User: The target is a DUF3558 domain-containing protein from Nocardia, possibly just one domain of it.

Target sequence: MRTAVGAVVVAAVVSGCGGGESGSAQPTTTTRDLEKIIVFNVCSELGDDALLEAGLDPATKRVLTDPPTGVSTWRVCNWKSLDNRYGVGSQRVDVFSTSHTLAETRVKESVTDLRDTTVGNRPGLIFREKNDPEACYVAFEAEQGMFEVAATWLSDEDNRTGDQCDLAAQYAAALEPNLPK

Starting nanobody: QVQLQESGGGLVQAGGSLRLSCAASGGTLSEYVMAWFRQAPGKAREFAAGISSSGGSTDYEDSVKGRFTISRDNAKNTMYLQMNSLKPEDTAVYYCAAAFRGAIYNPSDPSEYGYWGKGTQVTVSS

Computed backbone of the complex, before any changes:
Amino acid sequence: MRTAVGAVVVAAVVSGCGGGESGSAQPTTTTRDLEKIIVFNVCSELGDDALLEAGLDPATKRVLTDPPTGVSTWRVCNWKSLDNRYGVGSQRVDVFSTSHTLAETRVKESVTDLRDTTVGNRPGLIFREKNDPEACYVAFEAEQGMFEVAATWLSDEDNRTGDQCDLAAQYAAALEPNLPK
Amino acid sequence: QVQLQESGGGLVQAGGSLRLSCAASGGTLSEYVMAWFRQAPGKAREFAAGISSSGGSTDYEDSVKGRFTISRDNAKNTMYLQMNSLKPEDTAVYYCAAAFRGAIYNPSDPSEYGYWGKGTQVTVSS
Repeated sequence: MRTAVGAVVVAAVVSGCGGGESGSAQPTTTTRDLEKIIVFNVCSELGDDALLEAGLDPATKRVLTDPPTGVSTWRVCNWKSLDNRYGVGSQRVDVFSTSHTLAETRVKESVTDLRDTTVGNRPGLIFREKNDPEACYVAFEAEQGMFEVAATWLSDEDNRTGDQCDLAAQYAAALEPNLPK
Repeated sequence: QVQLQESGGGLVQAGGSLRLSCAASGGTLSEYVMAWFRQAPGKAREFAAGISSSGGSTDYEDSVKGRFTISRDNAKNTMYLQMNSLKPEDTAVYYCAAAFRGAIYNPSDPSEYGYWGKGTQVTVSS
């Protein structure tokens, strides 16, 4: 589950916790101020052509995170897959835009089965979440932080052909050219 | 878009209890991690309690642990905060907040939450 309420209490990125040698360590100051990062809005800036090319139906958009004010560490929408037209093999594909990073993903307690991948030419990760066992996530690097793509069978889908991680990787690869570096 | 509305605030004497509610419309809370934040006069908004989308996991700021209980009823699209043994330092505007279940790394950071209520005042008199 990506909703690790207790696990995220450890905000190790912000203050010089851990890491230092004994003595007077100089702080390493690559701290990112997440409140100043403007994440790409996948809910409004992925055009219909990009979605159709990726095999997603633009008419099925569902907005999950798109607050009207400008600062958020996340923007999230999802769409139904086209290749399941009329319900056969249907998926919902979540597209996450975030200022969080691959490095943060590697240490998140709820992440399991993590392995490295490449999406286009970008470093990426494939992983599962403990509390979302039906989805597989593919994340890949961006200047803002990263993007994630997750694919989930619809709850009443009887024709579940294919591997969830392969499907998520296919959607990620198809969307990647239309997402900022 | 999810819209959140708090209720149940008010004036209470120290040692008393209140129960806050956060009702949602325009979306299904079962897809969201929920939290209560509070903001005392002149202070930053701070995390008080959080609850996973299923309700199976909760977390509390240390000063409220043991006194406050967060819960949710996904069938009613509502989250609750039971506040017992209230102290004057619990005086604040209380906000409910929602983050999509896959889009949260730091539940104590307000910037992780995409939807917010307008707040309800809790005042604890000595």

Where is the site?

Expert: It spans target strand residues including L64, W74, D94 and F96, loop residues such as T73, H100 and D132, and helical E104 and T105. The nanobody reaches it mainly through CDR3. Numbering is sequential along each chain, with no antibody scheme. All structures and binding effects here are computed, not measured.

User: What does the binder substitution E112N do?

Expert: E112, in CDR3, hydrogen-bonds to target T73 and H100 and rests against that histidine. The substitution is predicted to diminish binding sharply. No reliable pose emerges; asparagine may lack the necessary reach or charge.

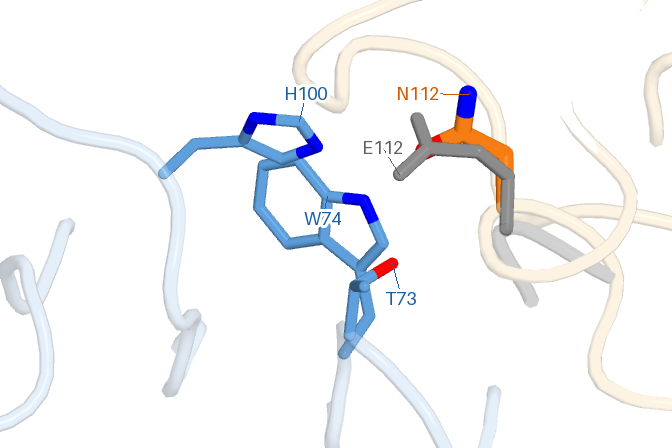
E112N laid onto the earlier pose near target T73, W74 and H100, with the old side chain gray, the new orange and target residues blue. In every panel, a dashed line is a polar contact in that particular model; the description keeps to bonds found in a majority of the models.

User: And V33I, in CDR1?

Expert: V33 has no persistent target contact, and the variant comes out about level in the prediction. Isoleucine finds no partner either, though the pose shifts and binder Y105 loses some contacts. The starting design remains the baseline, the best so far.

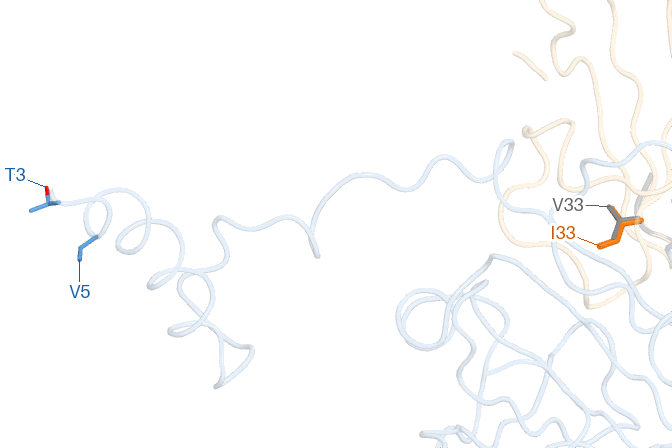
V33I with target T3 and V5.

User: What about Y105L+E112Y?

Expert: Y105, in CDR3, lies against target W74, H100, E104, T105 and K108, hydrogen-bonding to T105; E112 bonds to target T73 and H100. The pair is expected to hurt badly. Leucine keeps only target H100 and K108, while Y112 touches W74 and bonds to H100 and E104. Lost aromatic surface or lost charge could be responsible.

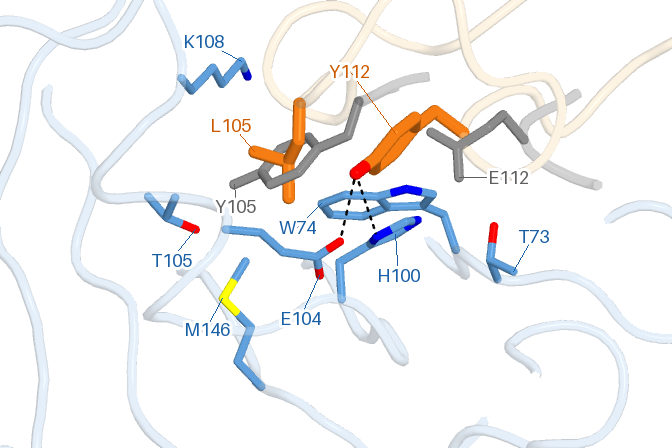
Y105L+E112Y with target W74, H100, E104 and K108.

User: How does G102R+Y105W fare?

Expert: G102, in CDR3, only grazes target W74, F96, Y137 and E148, while Y105 covers the patch from target W74 to K108. This variant comes out ahead in the prediction and becomes the baseline. R102 forms salt bridges with target D94 and D132 and leans on F96. W105 gives up the hydrogen bond but reaches target M146. The pose shifts, costing CDR1 contacts. Charge pairing plausibly contributes, but neither substitution is isolated.

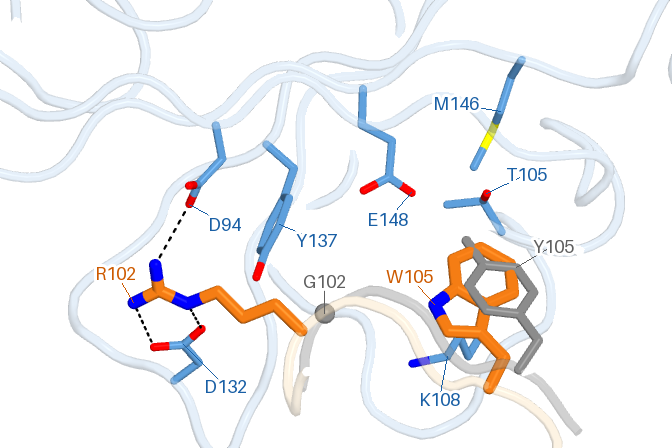
G102R+Y105W with target D94, T105, D132 and M146.

User: What happens with F100Y?

Expert: F100, in CDR3, sits against target L64, V76 and F96. Tyrosine is predicted to boost binding, making this the baseline. It keeps that packing and hydrogen-bonds to target D94, while binder Y32 regains its bond to the target's L64 backbone. The hydroxyl probably suits a hydrophobic patch with an acidic edge.

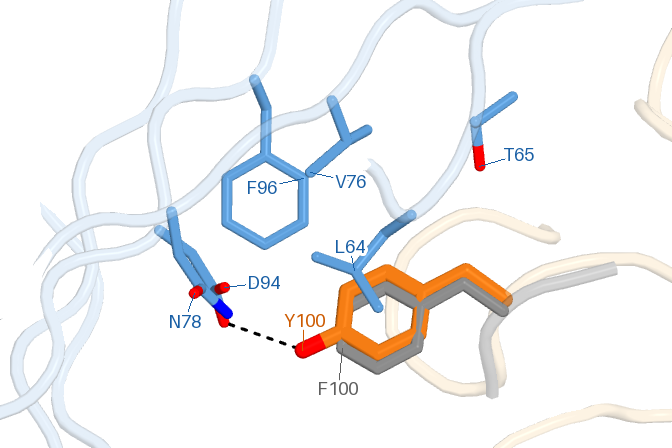
F100Y with target L64, V76, D94 and F96.

User: And A103V?

Expert: A103, in CDR3, nestles against target W74 and F96, its backbone hydrogen-bonding to W74. The variant falls far behind in the prediction. Valine touches both rings, but the backbone bond disappears and the pose moves. A bulkier side chain probably holds the loop away.

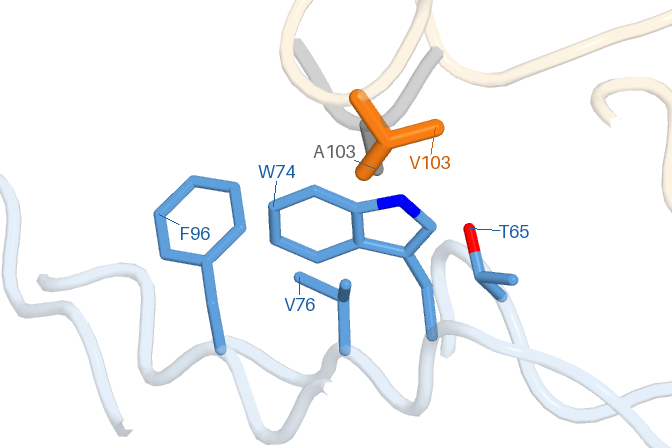
A103V with target W74, V76 and F96.

User: What about A103I+W105F?

Expert: A103 has that backbone bond to target W74, and W105 spreads across the neighboring patch as far as target M146. Together the substitutions are expected to hurt. I103 loses the bond, F105 touches only target K108, and binder S111 lets go of target T73. Crowding and reduced coverage may both contribute.

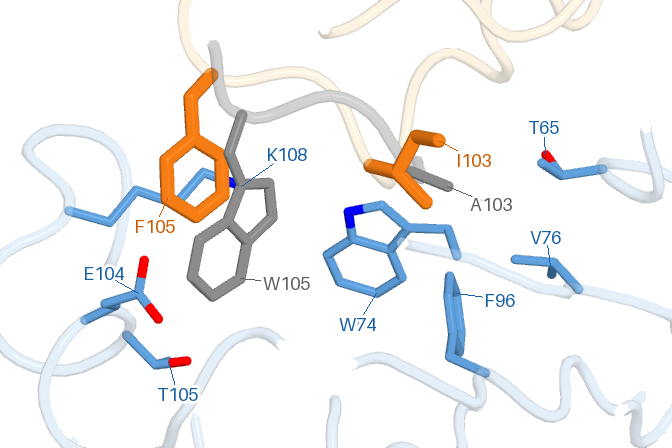
A103I+W105F with target W74, F96 and K108.

User: What does G114K do?

Expert: G114, in CDR3, just brushes target T65 and P67. A steep drop in binding is predicted. Lysine meets target T65 and hydrogen-bonds to S72, but the pose shifts, and binder R102 trades its salt bridges to target D94 and D132 for one to E129. There may be little room for a side chain here.

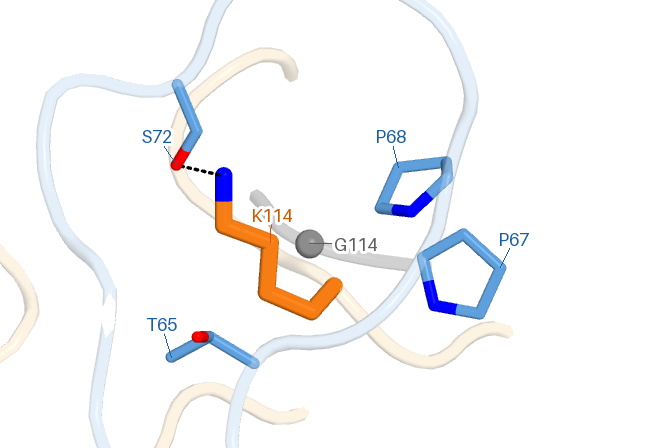
G114K with target T65, P67 and S72.

User: And E112W?

Expert: In this baseline, E112 touches target T73 and hydrogen-bonds to W74 and H100. Tryptophan is expected to hurt greatly. It lies against those two target rings without bonding, and binder S111 loses hydrogen bonds to target T73. Packing apparently cannot replace the carboxylate.

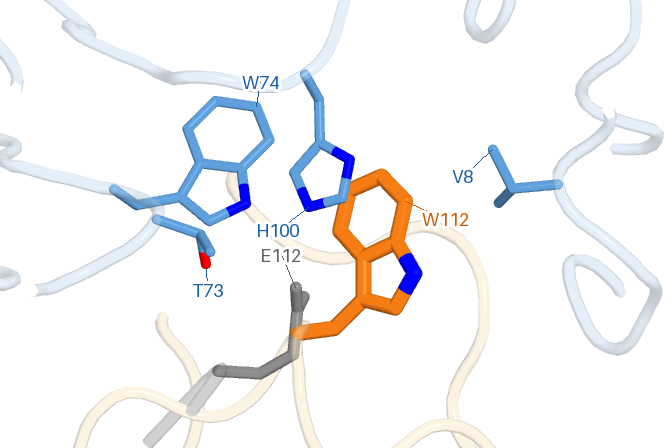
E112W with target T73, W74 and H100.

User: How about G114V?

Expert: From glycine's faint contact with target T65 and P67, the change is predicted to diminish binding. Valine packs against both, but binder S111 loses its bonds to target T73. As with lysine, added bulk seems to disturb contacts elsewhere.

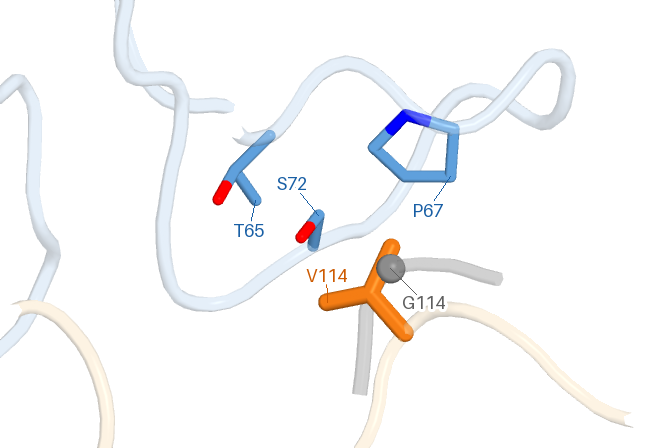
G114V with target T65, P67 and S72.

User: What happens with Y100L+R102Y?

Expert: Y100 covers the hydrophobic patch and bonds to target D94. R102 pairs with target D94 and D132, touches F96 and Y137, and bonds to T152. The prediction puts this variant far behind. L100 retains only target L64 and V76, and Y102 merely rests on F96 and D132. Losing the polar links to the aspartates is a likely cause, though the blame cannot be divided.

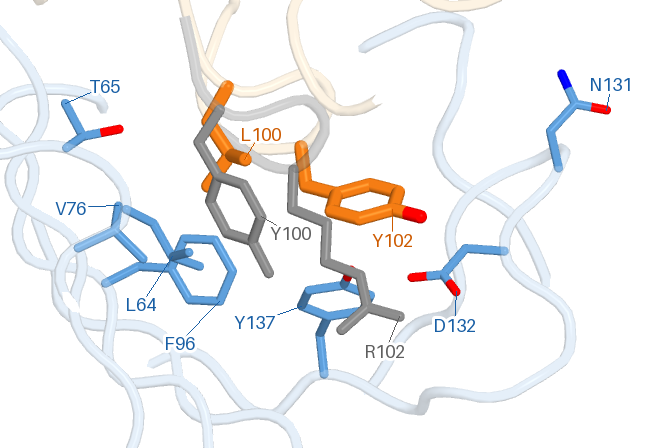
Y100L+R102Y with target L64, V76, F96 and D132.

User: And A103L+E112V?

Expert: Both original residues hydrogen-bond to target W74, and E112 also bonds to target H100. The combination is expected to hurt severely. Leucine adds packing on target T65 and V76 but loses the backbone bond, and valine makes no lasting contact. Either loss could matter.

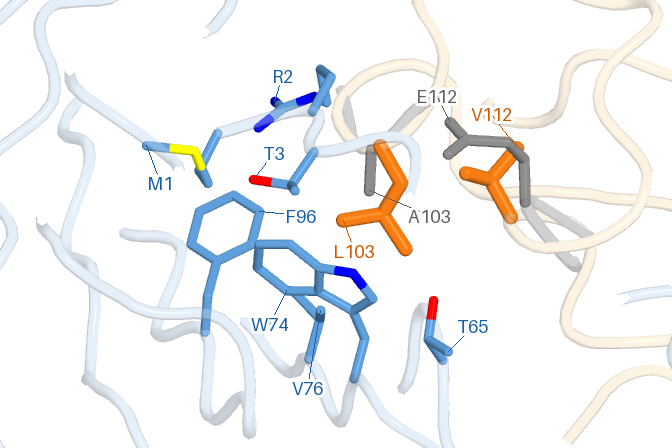
A103L+E112V, with the old binder laid onto the new pose, near target T65, W74, V76 and F96.

User: What about W105Y+N106D?

Expert: W105 covers target W74, H100, E104, T105, K108 and M146; its CDR3 neighbor N106 scarcely meets target H100. The pair is expected to help and becomes the baseline. Y105 gives up target M146 but restores the bond to T105, and binder I104's backbone again bonds to target K108, although binder S111's hold on target T73 loosens. D106 has no stable contact, so its role is unexplained, and tyrosine cannot take sole credit.

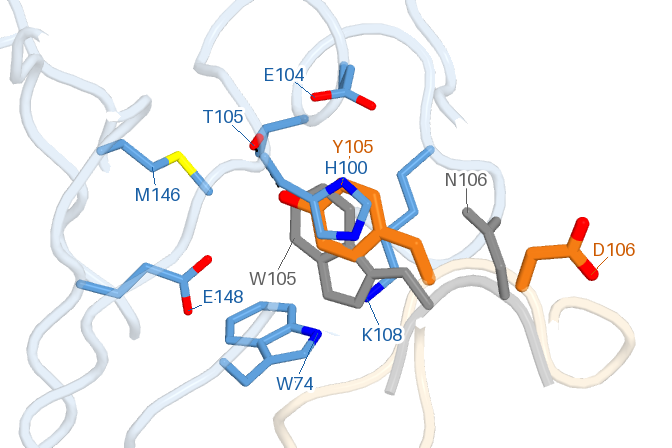
W105Y+N106D with target H100, T105, K108 and M146.

User: How does Y32N+R102I fare?

Expert: Y32, in CDR1, bonds to the target's L64 backbone, and R102 bridges target D94 and D132. Predicted binding diminishes drastically, with no dependable pose. Isoleucine cannot form salt bridges and asparagine may fall short, but their effects are not separated.

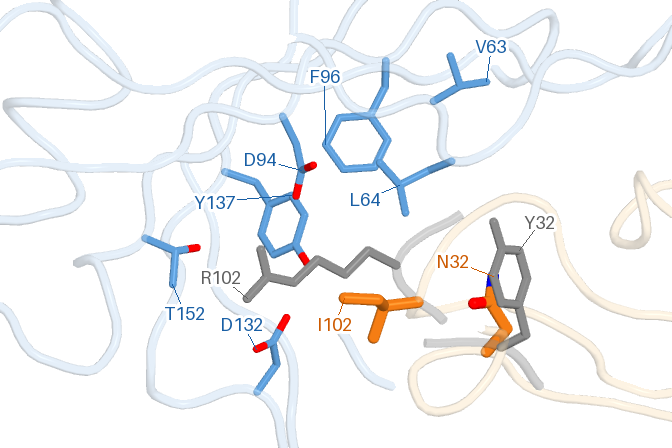
Y32N+R102I laid onto the earlier pose near target L64, D94 and D132.

User: And E112L?

Expert: E112 still hydrogen-bonds to target W74 and H100. Leucine comes out far behind in the prediction. It only packs against them, and as the pose shifts, binder R102 loses its links to target D94, D132 and T152. The glutamate may help position the whole loop.

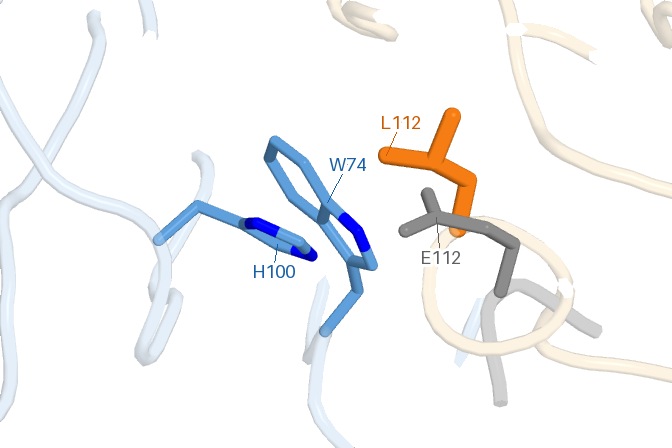
E112L with target W74 and H100.

User: Which design is best overall?

Expert: The one carrying F100Y+G102R+N106D, with Y105 restored. It comes out far ahead of the start in the prediction, with a confidently modelled interface.

Final sequence: QVQLQESGGGLVQAGGSLRLSCAASGGTLSEYVMAWFRQAPGKAREFAAGISSSGGSTDYEDSVKGRFTISRDNAKNTMYLQMNSLKPEDTAVYYCAAAYRRAIYDPSDPSEYGYWGKGTQVTVSS

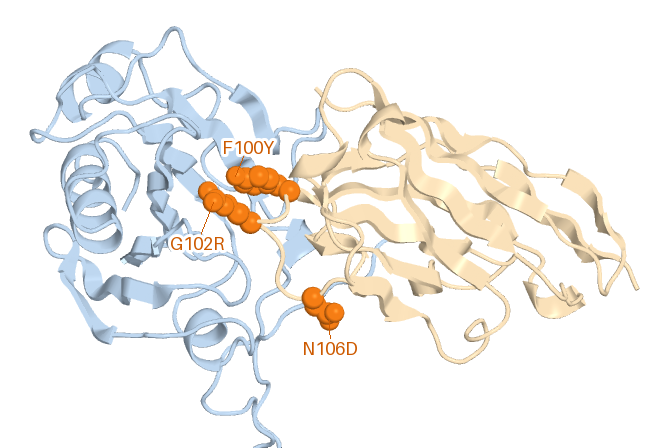
The final complex, target pale blue and binder pale orange, with side chains that differ from the start as orange spheres.

User: So what does this target want from a binder?

Expert: The predictions favor a CDR3 that combines aromatic packing with well-placed polar groups. Binder Y100 covers target L64, V76 and F96 while bonding to D94. Binder R102 pairs with target D94 and D132, and binder R101 also reaches that D132. At binder position 105, tyrosine or tryptophan covers the patch around target H100 and T105, although neither this position nor 102 is varied alone. Binder E112 bonds to target W74 and H100, and every variant replacing it falls far behind.

The predictions also favor keeping binder A103 and G114 small. Avoid bulk there, and avoid trading hydrogen bonds or salt bridges for extra hydrophobic contact.